Interviewer: The target is crossover junction endodeoxyribonuclease from Cronobacter, with this sequence: MGVIIGIDPGCSGALVAVDETGEYVAHLNMPTIKVGSKARVNGAQLAAWLQSWSISHAYLEQVGAMPGQGTASMFTFGHAAGIAEGILQGAHIPYTLVTPQAWKKAAGLIGSDKDAARSRAIQLYPALRALDAKAKGQAIADALLIARHGLMLKS

The starting minibinder is: DFNRRLWTEADIDAMYKDMVQTYGRKFFGRDYDPDKYDGKKLSEEFKAALYAQVRAEADAHNAAVRAQ

Predicted structure:
């Protein structure tokens, strides 16, 4: 009996574990480490947290490169996503990449207000007080809804 | 059911605005607000490519709905 992990990558992201019935198990706001003046994903802490669970599948949010945005922004996000994906591979955790469009569409959030994912997650998990923090709660909510989307894909 | 009906121009606009917010938060932090930053930190070329992607997705969706 394993958990499903939803991952919103990036230094402002989060990971959420739910059980096979969709009940909340745990979350981790993305651990970071300073490299000079910049925050980077702390791969060691991320790997340790992932390895503390019996993971049946992980769902990692994918954001593709697009023309016209500055290379520094794309590099920084791609670097964080690469760390998360590389750790999943190294830990032999089966995973699927999911787009923001896919999980938002599955959750019925298209056309909703800009805090809709957090509001939806609070409705689904009213006891999870970590969702009350605006920025960190938004990251947890995104990861929760990614995990729930993943549960629907397996069923 | 949103996924079983045709998507209108209003739906496409909402999807596009959602994606502007999504990318803005990923690039500039979760306190990014397109109404306050108005999307100016995202380049016009990037926004045009994003809109084209959203419209292509909507066109494919509507073709599939019409074929049912």
């Amino acid at each position: 009996m394993g958990v499903i992990i939803g991952i919103d990558p990036g230094c402002s992201g989060a990971l959420v574990a739910v059980d096979e019935t969709g009940e909340y198990v745990a979350h981790l706001n993305m651990p970071t480490i300073k490299v000079g003046s910049k925050a980077r994903v702390n791969g060691a802490q991320l790997a340790a947290w992932l390895q503390s669970w019996s993971i049946s599948h992980a769902y990692l949010e994918q954001v593709g490169a697009m023309p016209g945005q500055g290379t520094a922004s794309m590099f920084t996000f791609g670097h964080a996503a690469g760390i998360a994906e590389g750790i999943l591979q190294g830990a032999h955790i089966p995973y699927t990449l999911v787009t923001p469009q896919a999980w938002k569409k599955a959750a019925g959030l298209i056309g909703s207000d800009k805090d809709a994912a957090r509001s939806r997650a609070i409705q689904l998990y009213p006891a999870l007080r970590a969702l009350d923090a605006k920025a960190k709660g938004q990251a947890i909510a995104d990861a929760l809804l990614i995990a729930r989307h993943g549960l629907m894909l397996k069923s | 059911d949103f996924n079983r009906r045709l998507w209108t121009e209003a739906d496409i606009d909402a999807m596009y605005k959602d994606m502007v917010q999504t990318y803005g938060r990923k690039f500039f932090g979760r306190d990014y607000d397109p109404d306050k930053y108005d999307g100016k930190k995202l380049s016009e070329e990037f926004k045009a490519a994003l809109y084209a992607q959203v419209r292509a997705e909507a066109d494919a969706h509507n073709a599939a709905v019409r074929a049912q």

Designer: All structures and outcomes here come from computation, not from measurement.

Interviewer: In the computational model, does Y23R/E45D tighten or loosen the complex?

Designer: It loosens the modelled complex. Binder Tyr23, in helix 1, rests against target Val63; arginine keeps that contact, reaches target Met66 and hydrogen-bonds to the Gly64 backbone. In helix 2, the shorter Asp45 only grazes target Pro67 and Gly68, and binder Ser43 loses a backbone bond to target Gln69. Either substitution could be responsible. The starting design remains the parent sequence.

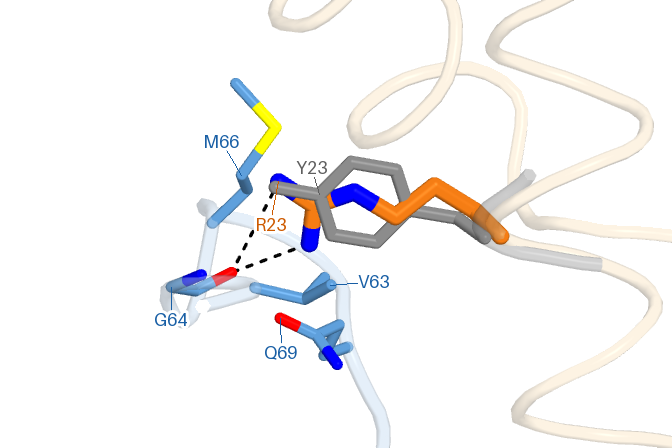
Y23R, with the old side chain gray, the new one orange, and target Val63, Gly64, Met66 and Gln69 blue. Throughout, dashed lines are the polar contacts of just the one model drawn; only those that persist from model to model count as bonds in the text.

Interviewer: Would K26I/F27L likely compromise the binder's hold?

Designer: Unlikely; the predicted hold tightens greatly. In helix 1, Ile26 gives up lysine's salt bridges to target Asp8 and Glu61, keeps target Val63 and Phe77, and adds Met74. Binder Leu27 retains phenylalanine's contacts with target Gln69, Ser73 and Met74 and adds Gly70. Binder Tyr23 now reaches that methionine too. I infer that this largely nonpolar patch prefers branched hydrocarbon side chains to a charge. Both substitutions enter the parent sequence.

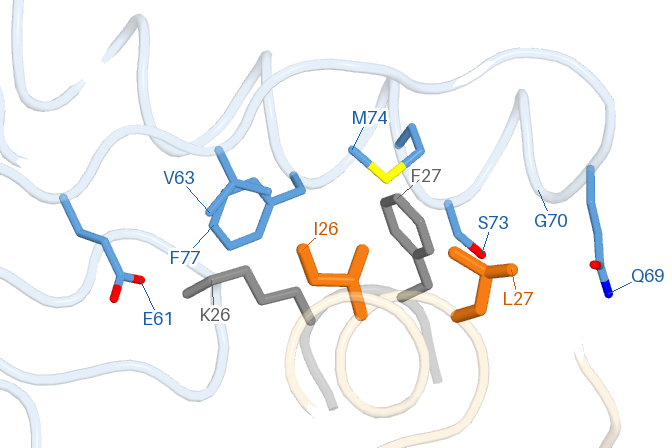
K26I/F27L among target Glu61, Val63, Gln69, Met74 and Phe77.

Interviewer: Is M15E/E45A likely to strengthen binding?

Designer: No, it is predicted to weaken it severely. In the parent sequence, Met15 of helix 1 skims target Lys105 and Ile110, while binder Glu45 lies against target Gly68. The mutant cannot be placed reliably, and those modest contacts don't explain so large a loss.

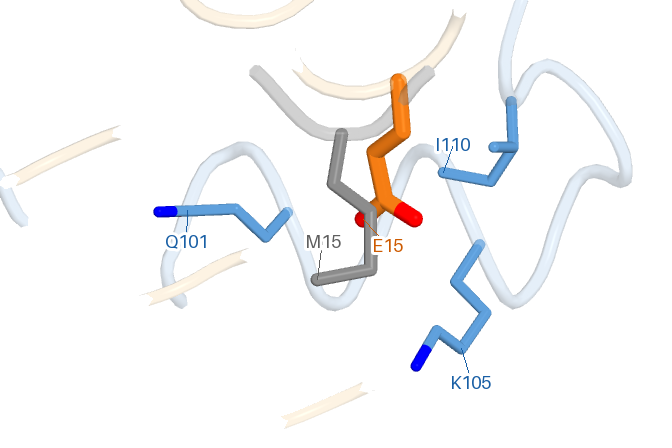
M15E with target Gln101, Lys105 and Ile110.

Interviewer: After M19E/Q53R, does the binder bind more or less avidly?

Designer: More avidly, the prediction suggests. In helix 1, Met19 hardly reaches target Gln101, whereas glutamate lies against it and forms a hydrogen bond. In helix 2, the longer Arg53 settles against target Met66, which glutamine only brushes. These gains may outweigh the lost contacts with target Pro67 and Gly68 and a lost salt bridge from binder Glu57 to target Lys105. Both substitutions are carried forward.

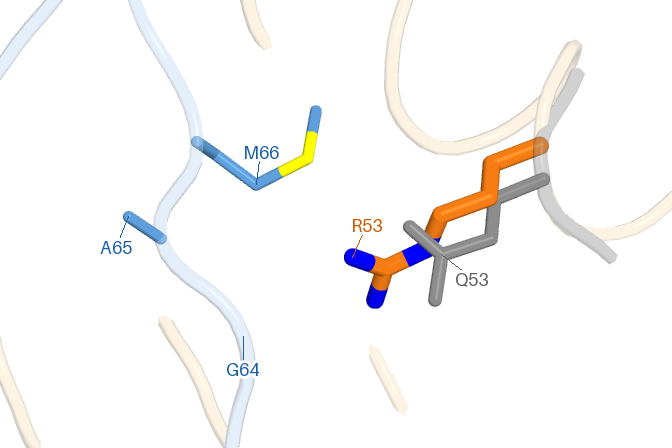
Q53R beside target Gly64, Ala65 and Met66.

Interviewer: With E19A/F46Q, is binding tightened or loosened?

Designer: Loosened, by the look of the model. Binder Ala19 cannot make glutamate's hydrogen bond to target Gln101. In helix 2, Phe46 covers target Met66 and Gln69, but polar glutamine keeps only Met66. Binder Leu27 also loses its packing, so the cost may be spread across several sites.

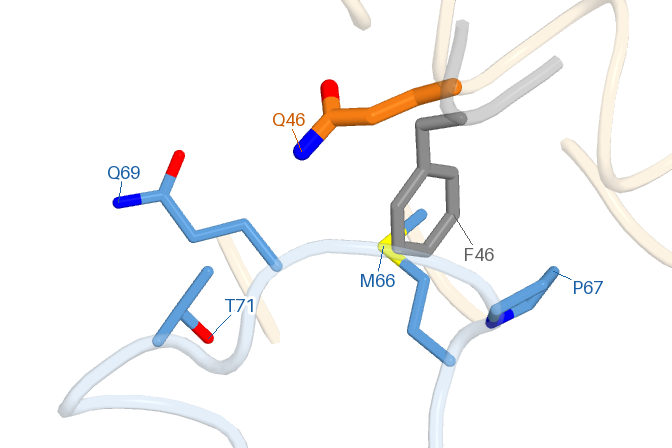
F46Q with target Met66, Pro67, Gln69 and Thr71.

Interviewer: Does M15E/F46M tighten or loosen the modelled complex?

Designer: It loosens it greatly in the model. Binder Met15, which now contacts target Gln101, gives way to a glutamate that pairs with target Lys105 and touches Ile110. Binder Phe2 loses both of those residues. Binder Met46 keeps phenylalanine's partners, though a flexible chain may cover them less well than a ring. The new salt bridge apparently doesn't compensate.

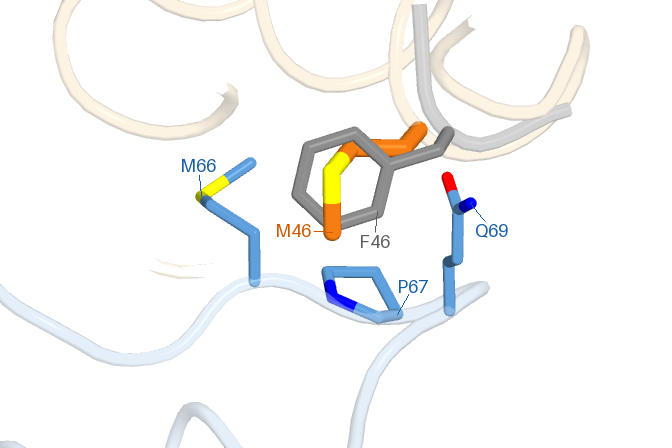
F46M beside target Met66, Pro67 and Gln69.

Interviewer: Would I26K/L27F likely compromise the hold?

Designer: Yes, the predicted hold is far weaker. This restores the starting pair: binder Lys26 regains salt bridges to target Asp8 and Glu61 but leaves Met74, and binder Phe27 lacks leucine's contact with target Gly70 and backbone bond to Ser73. Stripping water from a lysine may cost more here than its salt bridges repay, although the two positions again change together.

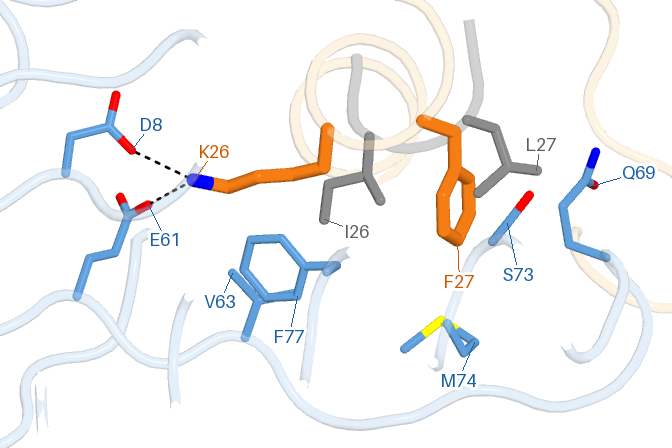
I26K/L27F among target Asp8, Glu61, Val63, Met74 and Phe77.

Interviewer: Is Y23L/S43G likely to strengthen binding?

Designer: No, predicted binding falls sharply, with no dependable placement of the mutant. In the parent sequence, Tyr23 spans target Val63, Gly64, Met66 and Met74 and hydrogen-bonds to the Gly64 backbone. Ser43, in the binder's connecting loop, bonds to target Gln69. The substitutions remove a ring and both hydroxyls, plausibly undermining both anchors.

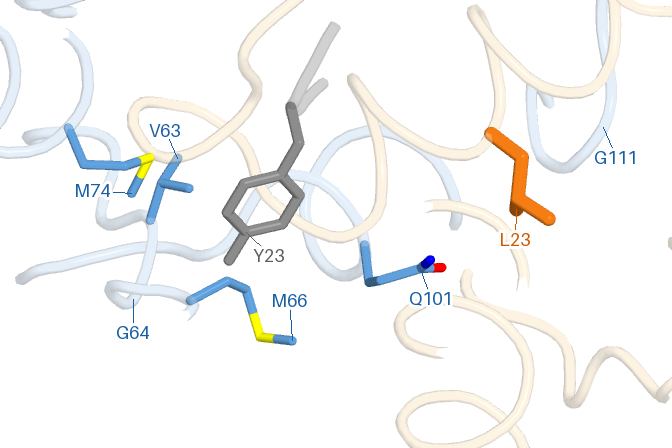
Y23L laid onto the parent's pose, with target Val63, Gly64, Met66 and Met74.

Interviewer: After T22Y/L27M, does it bind more or less avidly?

Designer: Less avidly, as computed. In helix 1, Thr22 touches target Val63; the bulkier tyrosine instead meets target Gly64 and Pro100 and bonds to the Gly64 backbone. Binder Tyr23 loses its own bond there and shifts toward target Ala65 and Pro67, which suggests crowding. Binder Met27 keeps target Met74 but exchanges leucine's other partners for Thr71.

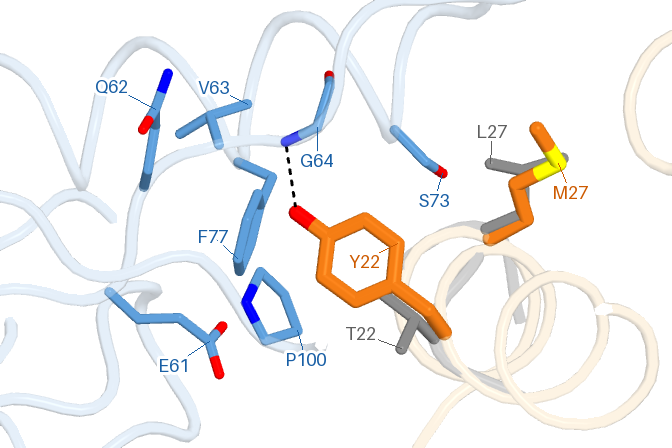
T22Y/L27M with target Val63, Gly64, Ser73 and Pro100.

Interviewer: With D18E/F46V, is binding tightened or loosened?

Designer: Loosened, according to the prediction. In helix 1, the longer Glu18 forms a salt bridge with target Lys104 but loses aspartate's bond to the target's Gly111 backbone. Binder Val46 still touches target Met66 and Gln69, presumably with less surface than phenylalanine. Binder Arg53 also loses target Met66.

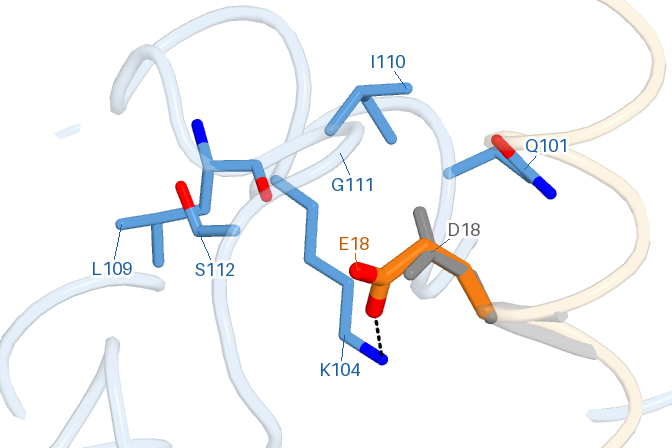
D18E near target Lys104, Ile110 and Gly111.

Interviewer: In the model, does M15H/L27S tighten or loosen the complex?

Designer: It loosens the modelled complex a great deal. Binder Ser27 keeps the backbone bond to target Ser73, but the small, polar side chain loses leucine's packing against target Gln69, Gly70 and Met74. Binder His15 trades target Gln101 for Ile110, while binder Phe2 and Trp7 each lose a contact. Lost nonpolar cover in both regions is a likely cause.

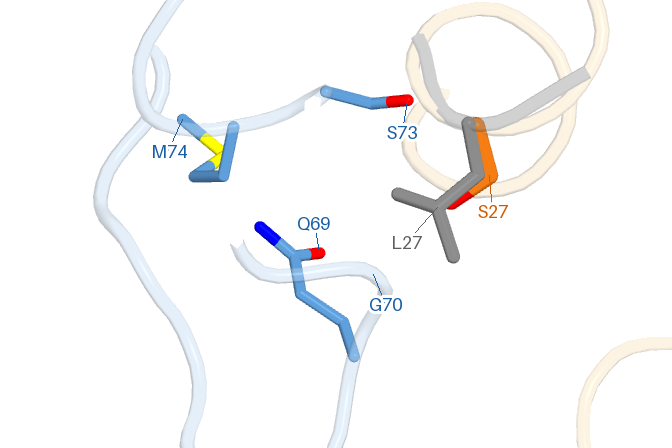
L27S with target Gln69, Gly70, Ser73 and Met74.

Interviewer: Would A14T/M15L likely compromise the hold?

Designer: Yes, it is expected to weaken. In helix 1, Thr14 touches target Ile110 just as alanine does. Binder Leu15 also meets that isoleucine, giving up methionine's packing and backbone bond with target Gln101. Being hydrophobic may not be enough at position 15, though the threonine could contribute.

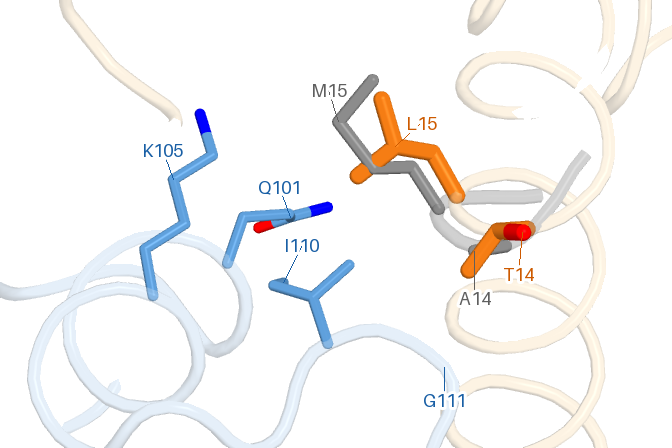
A14T/M15L beside target Gln101, Lys105, Ile110 and Gly111.

Interviewer: Is R25W/F46N likely to strengthen binding?

Designer: No, it is predicted to be much weaker, and the binding arrangement is uncertain. Arg25, in helix 1 of the parent sequence, bonds to the target's Lys114 backbone and pairs with its Asp142. Tryptophan cannot supply that charge, and binder Asn46 has no ring to cover target Met66. Either loss could matter.

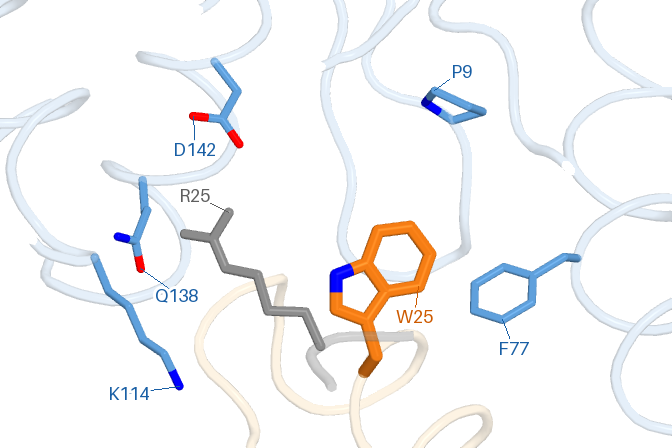
R25W with target Phe77, Lys114, Gln138 and Asp142.

Interviewer: After Q21D/F46W, does it bind more or less avidly?

Designer: Far less avidly, in the prediction. Position 21 of helix 1 only skims the target either way. Binder Trp46 keeps target Met66 and Gln69 and even adds hydrogen bonds to the Met66 and Pro67 backbone. Elsewhere, binder Arg25 loses target Lys114 while gaining salt bridges to target Asp8 and Glu61, and binder Ser43 loses a bond to target Gln69. These mixed changes don't readily explain the size of the drop.

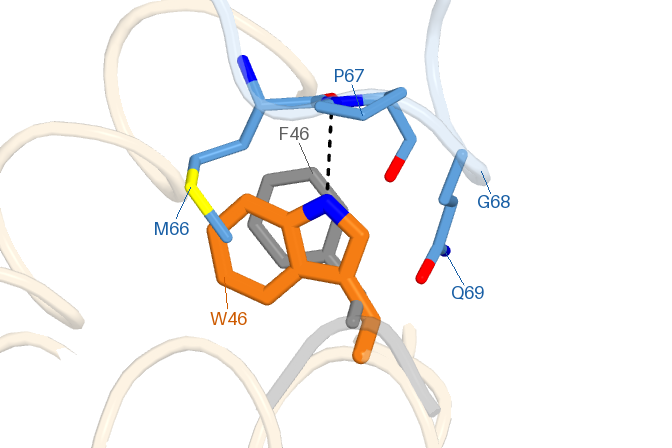
F46W beside target Met66, Pro67, Gly68 and Gln69.

Interviewer: With W7P/Q21Y, is binding tightened or loosened?

Designer: Greatly loosened in the model, which finds no trustworthy fit. Trp7, in the binder's opening loop, lies against target Lys105 in the parent sequence. Proline removes that broad ring and restricts the backbone, while binder Tyr21 adds bulk near target Lys114. I can't separate their effects.

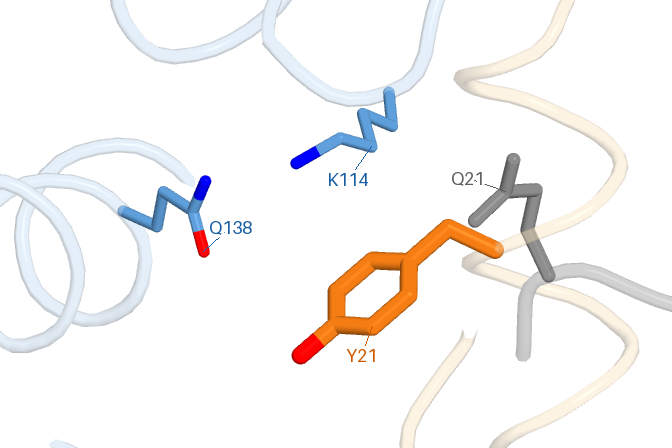
Q21Y laid onto the parent's pose, with target Lys114 and Gln138.

Interviewer: Does Y32F/R53L tighten or loosen the computed complex?

Designer: Neither; the modelled complex is about as tight as before. Binder loop residue 32 grazes target Lys114 with or without its hydroxyl. Binder Leu53 mostly loses target Met66, while binder Ile26 and Ala49 pick up target Ser73 and Pro67 respectively. Arg53 therefore seems replaceable, but the parent sequence stays as it is.

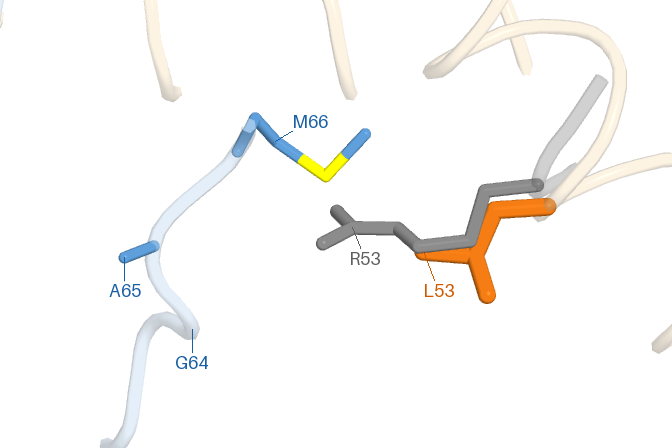
R53L beside target Gly64, Ala65 and Met66.

Interviewer: Would T22W/I26K likely compromise the hold?

Designer: Yes, severely, by prediction, leaving no reliable structure to inspect. In the parent sequence, Thr22 and Ile26 share target Val63, and the isoleucine also meets target Met74 and Phe77. A large ring and a charge probably fit that nonpolar patch poorly, consistent with the earlier mutants carrying Tyr22 or Lys26.

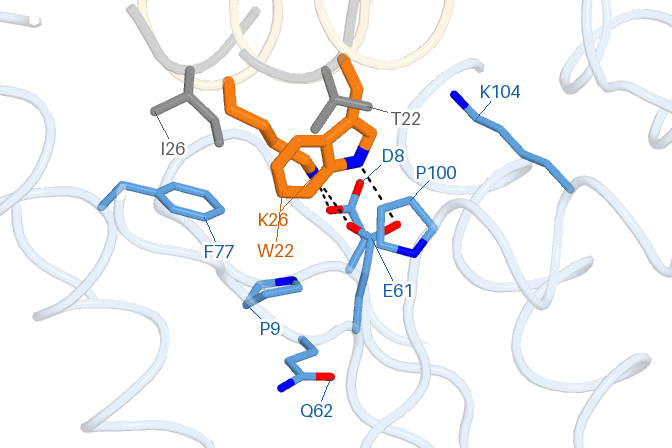
T22W/I26K among target Asp8, Glu61, Phe77, Pro100 and Lys104.

Interviewer: Is M15D/F46L likely to strengthen binding?

Designer: No, computed binding is far weaker. Binder Asp15 leaves target Gln101 for a salt bridge with target Lys105, and binder Phe2 loses target Ile110. Binder Leu46 keeps phenylalanine's partners, but Ser43 loses a bond to target Gln69. Every mutant with an acid at position 15 fares much worse, though each carries a second substitution.

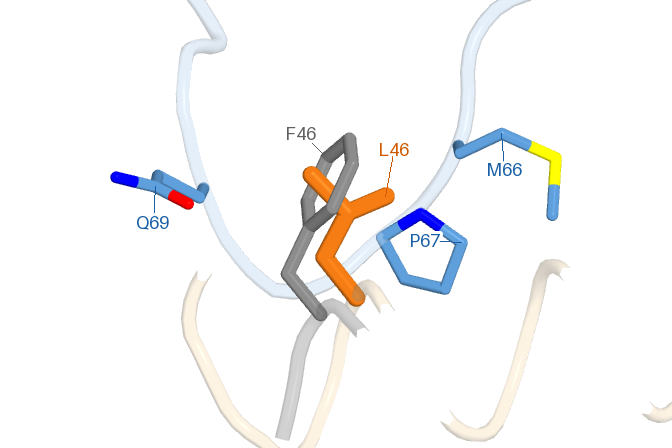
F46L with target Met66, Pro67 and Gln69.

Interviewer: After S43D/L50F, does it bind more or less avidly?

Designer: Less avidly, the model suggests. Binder Asp43 keeps the backbone bond to target Gln69 but loses serine's side-chain bond. In helix 2, Leu50 rests on target Met66, whereas phenylalanine finds no steady contact, perhaps because its rigid ring fits poorly. Binder Arg53 loses that methionine as well.

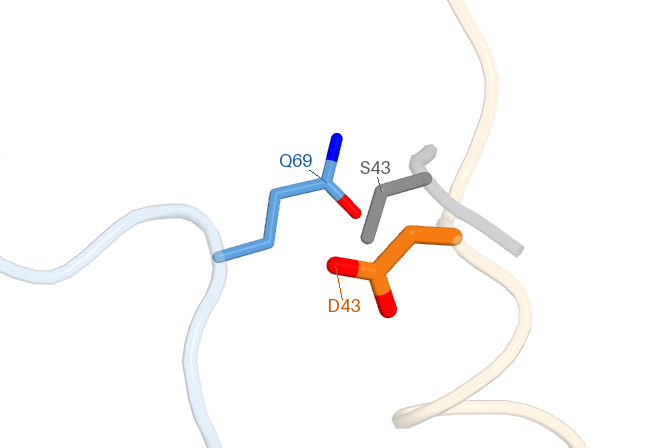
S43D beside target Gln69.

Interviewer: Which design comes out best overall?

Designer: The one carrying M19E/K26I/F27L/Q53R, predicted to bind far better than the start, with a confidently modelled interface: DFNRRLWTEADIDAMYKDEVQTYGRILFGRDYDPDKYDGKKLSEEFKAALYARVRAEADAHNAAVRAQ

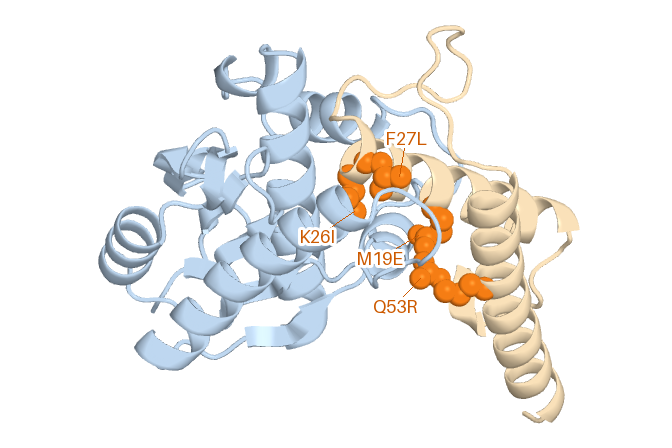
The final complex, with the target pale blue, the binder pale orange and the M19E/K26I/F27L/Q53R side chains as orange spheres.

Interviewer: What does this target want from a binder?

Designer: The predictions favor nonpolar cover for target Val63, Met74 and Phe77. Branched aliphatic side chains at binder positions 26 and 27 together give the largest gain, flanked by a compact Thr22 and by Tyr23, which both packs and hydrogen-bonds. Along the target loop from Met66 to Gln69, they favor binder Phe46, Leu50 and a small hydroxyl side chain at 43, with more freedom at 53.

Around that core, binder Met15 and Glu19 engage target Gln101, binder Asp18 bonds to target Gly111, and the binder's aromatic Phe2 and Trp7 cover target Lys105. Binder Arg25 and Arg30 supply positive charge to target Asp142, the latter also to target Asp8.

The predictions argue against lysine at 26, acids at 15, large rings at 22, a small polar residue at 27 and replacing Phe46. Because the substitutions come in pairs, each single-position preference is an inference. An added salt bridge or hydrogen bond is no assurance of better predicted binding, especially when existing packing is lost.